Target, the acetate operon repressor from Caenimonas soli (possibly one domain of it): MRGLRHAVLTELVARVGETCNFTTLDGVDVLYLDRVEAPWPWRLQLDVGVHVPLHCTASGKLFLALMTHERRARVLGQLALARLTPNTLTTAAALREDCERTAANGYAVDREEFIAGLIAVAVPVRDAAGEVRAAMAVHGPIARLSLEQMLGHLPALNEAAARMSLLL

Starting binder, a 77-residue minibinder: SLSEESEEMLAYLEQWLELIEFYKAQGLLSDDEYRRLRRRIERAMRRVEGGGDVEDAFEPLNAAFSRAFRRIFRRAR

Predicted starting complex, target first:
Amino acid sequence: MRGLRHAVLTELVARVGETCNFTTLDGVDVLYLDRVEAPWPWRLQLDVGVHVPLHCTASGKLFLALMTHERRARVLGQLALARLTPNTLTTAAALREDCERTAANGYAVDREEFIAGLIAVAVPVRDAAGEVRAAMAVHGPIARLSLEQMLGHLPALNEAAARMSLLL
Amino acid sequence: SLSEESEEMLAYLEQWLELIEFYKAQGLLSDDEYRRLRRRIERAMRRVEGGGDVEDAFEPLNAAFSRAFRRIFRRAR
Repeated sequence: MRGLRHAVLTELVARVGETCNFTTLDGVDVLYLDRVEAPWPWRLQLDVGVHVPLHCTASGKLFLALMTHERRARVLGQLALARLTPNTLTTAAALREDCERTAANGYAVDREEFIAGLIAVAVPVRDAAGEVRAAMAVHGPIARLSLEQMLGHLPALNEAAARMSLLL
Repeated sequence: SLSEESEEMLAYLEQWLELIEFYKAQGLLSDDEYRRLRRRIERAMRRVEGGGDVEDAFEPLNAAFSRAFRRIFRRAR
């Protein structure tokens, strides 16, 4: 199954031209399960098995937004909400507001909150019962693409997520 | 005149330069780490401006920057 999931990511990256990752929630962190990089000279090296923050990544905010209210409150109480950039959301109130938008949209957006210069969009990967098991995300530099262009990748991202849901 | 791709690379490198300045101001990078990263960024910028192959400038920069960045964000967990 790992080979088949990796193929979904590889095809997505070929289609959108930007780095994509496949992640899951692990406790209060995002765990990288797989990643395929676009062929660009500068690369942020986040290997498979790396844990990244929940509050400032597109995947992490997606997981927060789709949790039950009770679980989200508990998780937010555990997080340090460290500021990684000037744009990082560092209060529970700001994150709840972002979670409301994310839940309404069905996707999460990272606007240079994890690292300056990068934007990302994440969508859920659900199992047959409808439970969120993972996320698919695309990220790219603002020097190359606007948020509007990134959101234009949502159809491809959702198609990849649907394929990935069959390979959990 | 620089190509569109080169202008994009320079813009991204400037963002990394601003970010390491932000981290230094926050006490998240040592003076030595900051100076080493800045030199690598500036070297990469010069290579982009020169129009040649950039891979050997970017490869060590990506590694060094990513290492520092991973150390910084593990505290956000």

The site consists mostly of target loops. The binder's first helix lies along the target's Arg83–Pro86, Ile115–Gly117 and Pro141–Arg144. Its third helix follows the target's Pro41–Leu46 and continues toward Pro53, Phe114 and Asp29. All structures and binding outcomes here come from computation, and none has been measured. Each variant is compared with the template, the best design so far. Replaced residues belong to the binder, and the residues they touch belong to the target.

The first variant combines Phe22→Gln, Tyr23→Arg and Ala63→Val. Phe22 rests on Arg83, Thr85 and Pro86, Tyr23 hydrogen-bonds to the Leu84 backbone, and Ala63 grazes Gln45. Predicted affinity is much lower, and the binder cannot be placed reliably. Removing both rings from this loop may be responsible.

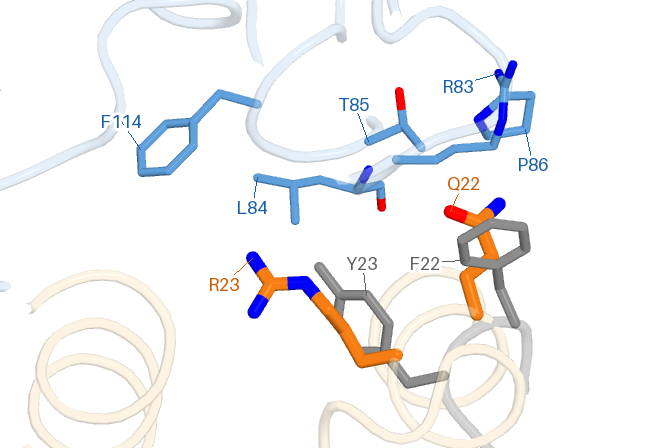
Phe22→Gln and Tyr23→Arg beside the target's Arg83–Pro86, with old side chains gray, new ones orange and target residues blue. Each close-up shows one of several predicted models, with close polar atoms joined by dashes; a bond that most other predictions lack is treated as absent in the text.

Next come Gln15→Met, Tyr23→Asp and Phe58→Tyr. Gln15 lies against Gly117 and Ile142, Tyr23 bonds to Leu84, and Phe58 covers Pro41 and Trp42. The set is computed to be strongly unfavorable. With no dependable complex to inspect, the cause stays open.

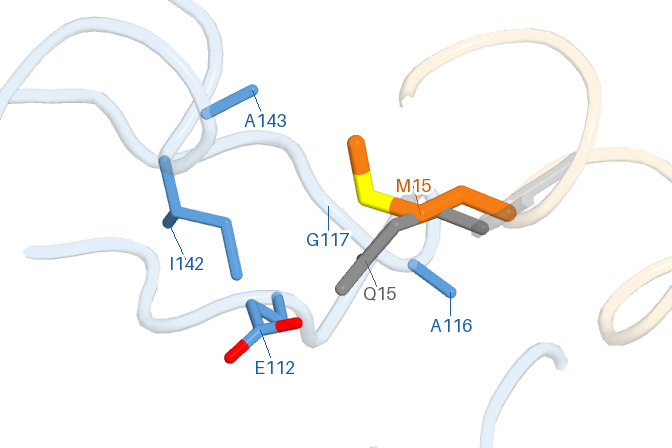
Gln15→Met near the target's Ala116, Gly117 and Ile142.

Tyr12→Arg, Gln15→Leu and Leu19→Phe all alter the first helix. Tyr12 sits against Trp42, Leu118 and Pro141, Gln15 against Gly117 and Ile142, and Leu19 against Ile115 and Ala116. Predicted affinity falls steeply, and the binding mode becomes uncertain. A charge among nonpolar neighbors at 12, or crowding at 19, could explain it.

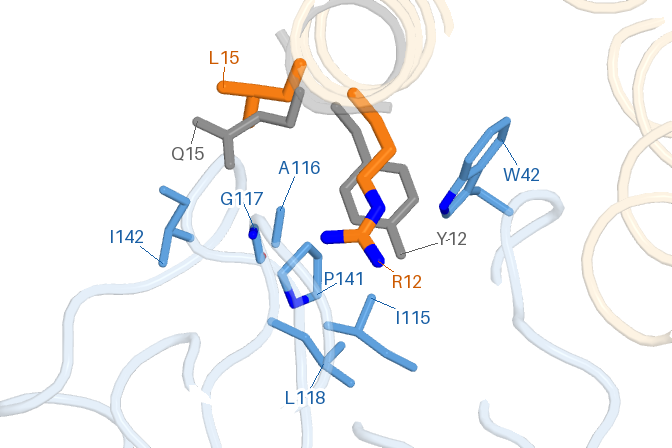
Tyr12→Arg and Gln15→Leu with the target's Trp42, Gly117, Leu118, Pro141 and Ile142.

Another variant joins Tyr12→Phe with Phe69→Trp and Phe73→Gln. Tyr12 leans on Trp42 and its neighbors, Phe69 touches Leu44, Phe114 and Ile115, and Phe73 spans Leu46, Val50, Val52, Pro53, Leu84 and Phe114. The result is computed to be unfavorable. Phe12 keeps the old packing, Trp69 trades Leu44 for Leu84, and Gln73 retains only Pro53. The binder's Leu19 and Phe65 lose Ile115. A polar amide probably suits the oily patch poorly, and tryptophan may displace its neighbors.

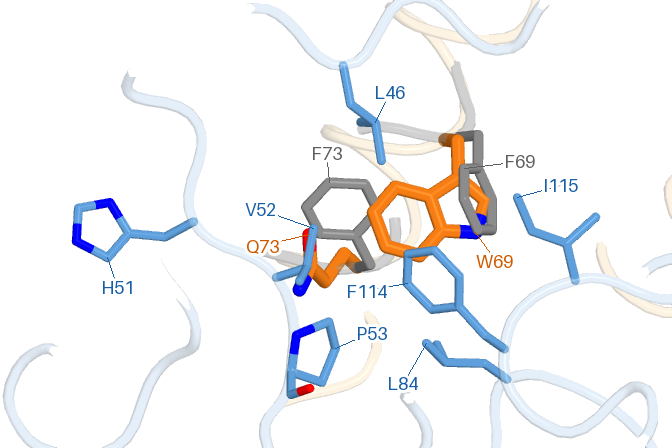
Phe73→Gln and Phe69→Trp among the target's Leu46, Pro53, Leu84, Phe114 and Ile115.

Glu8→Met, Phe22→His and Asn62→Lys follow. Glu8 touches Arg144, Phe22 covers the Arg83 loop, and Asn62 hydrogen-bonds to the backbone of Pro41 and Arg43. Predicted affinity is far lower, with no trustworthy placement. Lysine probably cannot reproduce the short amide's bonds, though the other replacements may contribute.

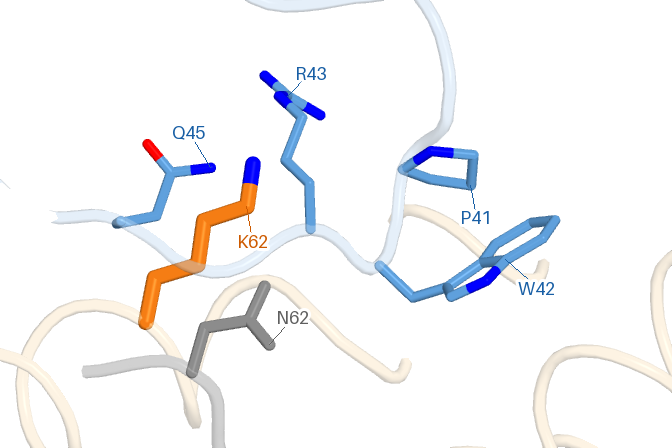
Asn62→Lys beside the target's Pro41, Trp42, Arg43 and Gln45.

Val54→Ala, Phe58→Ile and Arg77→Pro change both ends of the third helix. Val54 touches Pro41, Phe58 covers Pro41 and Trp42, and Arg77 forms a salt bridge with Asp29. This combination is computed to be highly unfavorable and yields no credible complex. Reduced cover for Pro41 and the missing charge are both plausible causes.

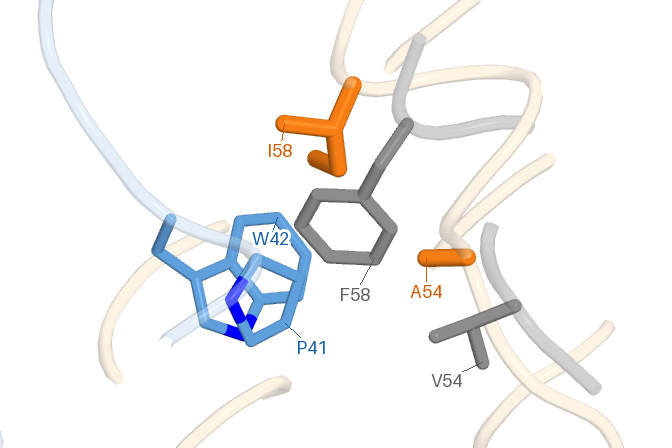
Phe58→Ile and Val54→Ala at the target's Pro41 and Trp42.

The same positions, with the same starting contacts, then receive Val54→Ile, Phe58→Leu and Arg77→Asn. Predicted affinity is again much lower and the placement unresolved. Whether 54 shrinks or grows, both variants remove the ring at 58 and the charge at 77, suggesting that at least one of these matters.

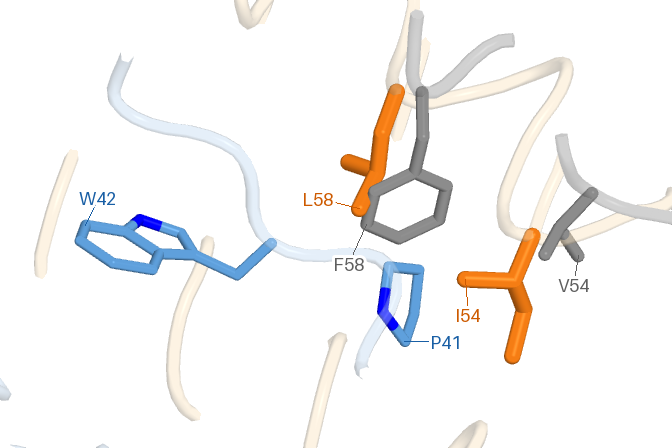
Phe58→Leu and Val54→Ile at the target's Pro41 and Trp42.

Glu8→Arg, Phe65→Lys and Phe69→Asp are tried together. Glu8 lies by Arg144, while both phenylalanines touch Leu44 and Ile115, and Phe69 also meets Phe114. The variant is computed to be very unfavorable, with no convincing bound arrangement. Burying charges against these hydrocarbons is probably costly, and Arg8 may repel Arg144.

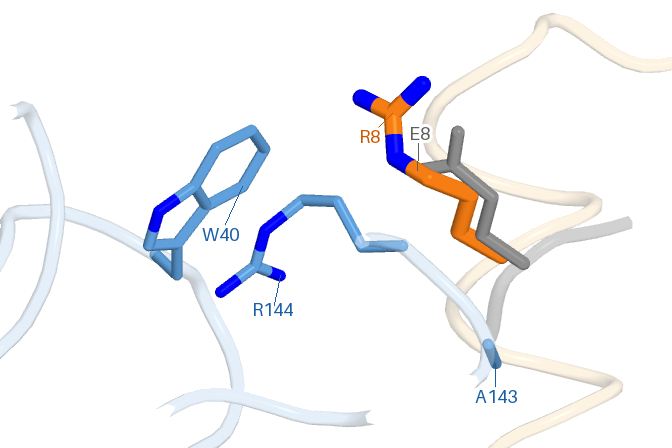
Glu8→Arg near the target's Trp40, Ala143 and Arg144.

The next variant carries Met9→Gln, Leu19→Ala and Phe69→Leu. Met9 touches Trp42, Leu19 meets Ile115 and Ala116, and Phe69 lies on Leu44, Phe114 and Ile115. Predicted affinity is higher, and all three replacements enter the template. Gln9 only brushes Pro41, Ala19 grazes Ala116, and Leu69 keeps Ile115. Elsewhere, the binder's Phe22 gains Leu84 and its Arg70 gains Val50, while Tyr23 loses its backbone bond, Tyr12 loses Leu118 and Phe65 loses Ile115. Less bulk around Ile115 may let the helices settle differently, but no single replacement can be credited.

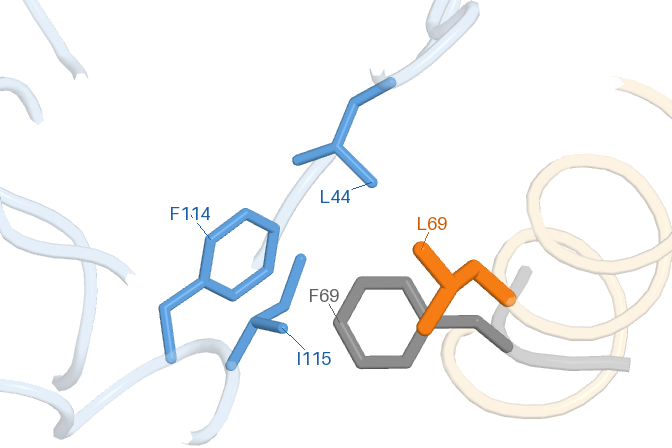
Phe69→Leu with the target's Leu44, Phe114 and Ile115.

On this template come Ala19→Val, Phe22→His and Leu69→Asp. Ala19 is just within reach of Ala116, Phe22 covers Arg83 through Pro86, and Leu69 rests on Ile115. Predicted affinity drops sharply, and no reliable complex emerges. As in the earlier variants containing His22 or Asp69, polar groups take over nonpolar contacts, a likely cost.

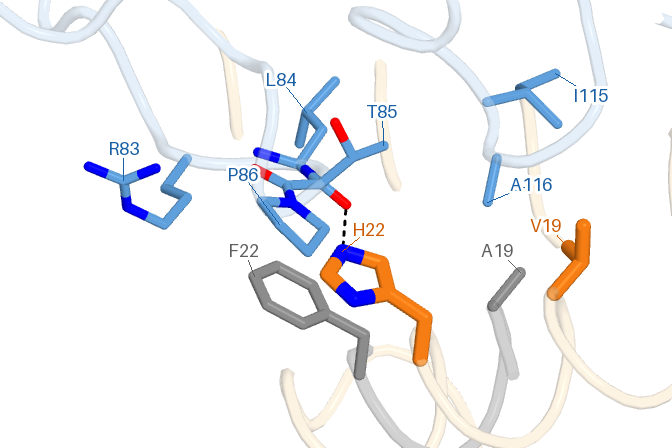
Phe22→His and Ala19→Val by the target's Arg83–Pro86, Ile115 and Ala116.

Gln9→His, Ala19→Leu and Asn62→Gln are next. Gln9 and Ala19 lightly touch Pro41 and Ala116, respectively, and Asn62 bonds to the Pro41 and Arg43 backbone. The set is computed to be strongly unfavorable. Yet His9 packs against Pro41, Leu19 regains Ile115, and Gln62 keeps the backbone bonds, so the contacts do not explain the loss.

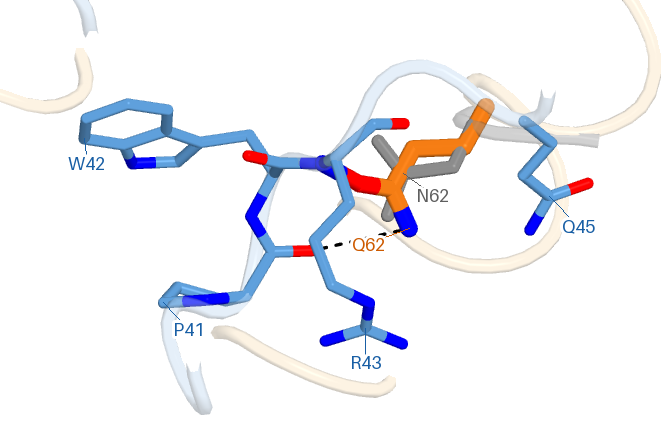
Asn62→Gln beside the target's Pro41, Trp42, Arg43 and Gln45.

Glu55→Asn, Phe65→Leu and Leu69→Glu alter the third helix. Glu55 forms a salt bridge with Arg43, Phe65 touches Leu44, and Leu69 touches Ile115. Predicted affinity is much lower. The salt bridge disappears, Leu65 finds no lasting partner, and Glu69 only skims Leu44 and Ile115. The binder's Val54 and Asn62 also let go of Pro41, suggesting that this stretch of helix loosens.

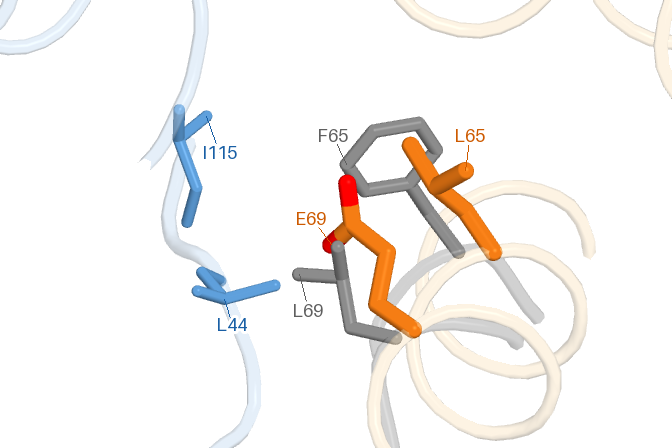
Leu69→Glu and Phe65→Leu near the target's Leu44 and Ile115.

A further variant has Tyr12→Phe, Asn62→Ser and Phe73→Tyr. In this template Tyr12 packs near Trp42 and hydrogen-bonds to Arg144, Asn62 bonds to Pro41 and Arg43, and Phe73 touches Leu46, Val52, Pro53, Leu84 and Phe114. The outcome is computed to be unfavorable. Phe12 loses the Arg144 bond and Ser62 the Pro41 bond. Tyr73 hydrogen-bonds to Asp29 but leaves Leu46, Leu84 and Phe114. The new bond apparently does not repay these losses.

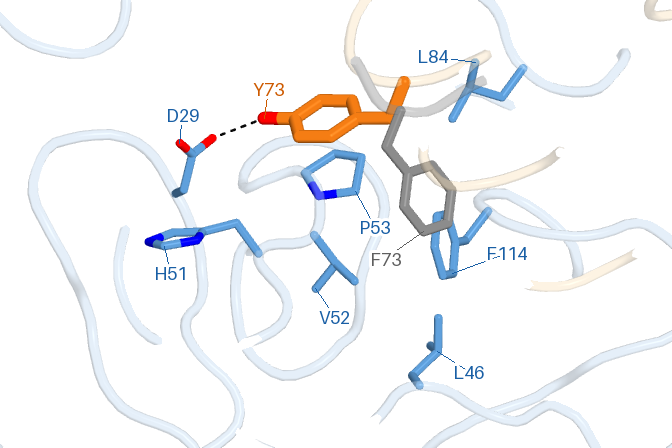
Phe73→Tyr among the target's Asp29, Leu46, Val52, Pro53, Leu84 and Phe114.

Glu8→Gln, Gln15→Tyr and Phe73→Val follow. Glu8 now touches Ala143 and forms a salt bridge with Arg144, Gln15 meets Gly117 and Ile142, and Phe73 spans the patch around Pro53. Predicted affinity is higher, and this variant becomes the template. Gln8 still touches Arg144 without the salt bridge, Tyr15 adds Ala116, and Val73 keeps just Pro53 and Phe114. The binder's Leu69 regains Phe114. The ring at 15 may cover the surface around Gly117 better, and valine may leave room for Leu69, but their contributions cannot be separated.

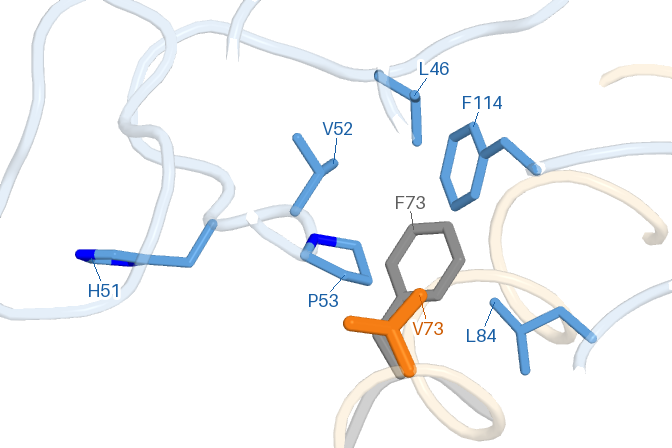
Phe73→Val among the target's Leu46, Val52, Pro53, Leu84 and Phe114.

Then come Gly52→Glu, Ala63→Arg and Val73→Tyr. The binder's Gly52 has no regular partner, Ala63 grazes Gln45, and Val73 sits on Pro53 and Phe114. Predicted affinity is lower. Glu52 stays clear of the target, and the backbone of Arg63 bonds to Gln45. Tyr73 again bonds to Asp29, packing on His51, Val52 and Pro53 but leaving Phe114. Both tyrosine variants thus hint that Asp29 is a poor exchange for Phe114.

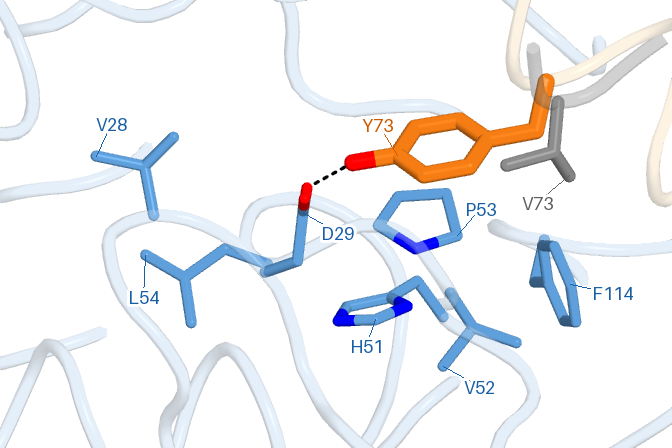
Val73→Tyr with the target's Asp29, His51, Val52, Pro53 and Phe114.

Ala11→Glu, Leu28→Ile and Leu69→His are made together. Ala11 brushes Ala143, Leu28 lightly meets Arg83 and Leu84, and Leu69 lies on Phe114 and Ile115. The variant is computed to be markedly unfavorable. Glu11 packs on Ala143, Ile28 loses contact, and His69 adds Leu44 and a bond to the Phe114 backbone, while the binder's Arg70 loses Val50. These contacts hardly account for so large a drop, though burying a polar ring at 69 may be costly.

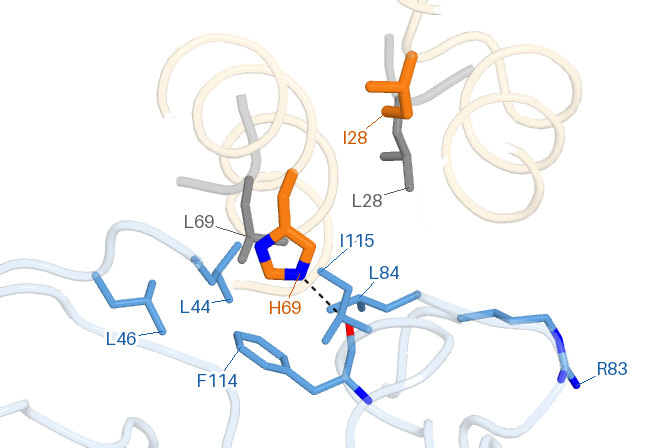
Leu69→His and Leu28→Ile near the target's Leu44, Arg83, Leu84, Phe114 and Ile115.

The best design carries Glu8→Gln, Met9→Gln, Gln15→Tyr, Leu19→Ala, Phe69→Leu and Phe73→Val. Its interface is modelled with confidence, and its predicted affinity is much higher than the starting binder's.

Final sequence: SLSEESEQQLAYLEYWLEAIEFYKAQGLLSDDEYRRLRRRIERAMRRVEGGGDVEDAFEPLNAAFSRALRRIVRRAR

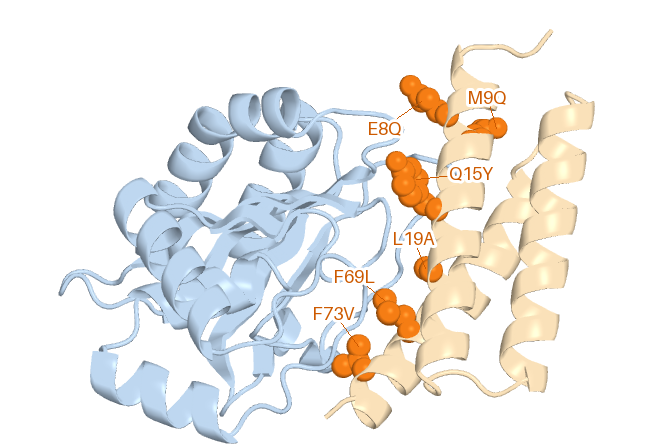
The final complex, with the target pale blue, the binder pale orange and side chains that differ from the start as orange spheres.

Because replacements always came in groups, the preferences at single positions are inferences. The predictions favor aromatic side chains at binder positions 12, 15, 22, 58 and 65. Tyr12 and Phe58 cover the target's Trp42, Tyr15 lies over Ala116, Gly117 and Ile142, Phe22 covers Arg83–Pro86, and Phe65 meets Leu44 and Ile115. Around the target's Ile115, Phe114 and Pro53, they favor smaller nonpolar residues: Ala19, Leu69 and Val73. The binder's polar anchors are Asn62, bonded to the Pro41 and Arg43 backbone, Ser66 and Arg70, bonded to the Gln45 backbone, and Arg77, paired with Asp29. Neutral glutamines serve at 8 and 9.

The predictions argue against charged or polar residues at 22 and 69, glutamine or tyrosine at 73, more bulk at 19, and replacing Asn62, Phe58 or Phe65. On this target, an added hydrogen bond appears to be worth less than well-fitted nonpolar packing.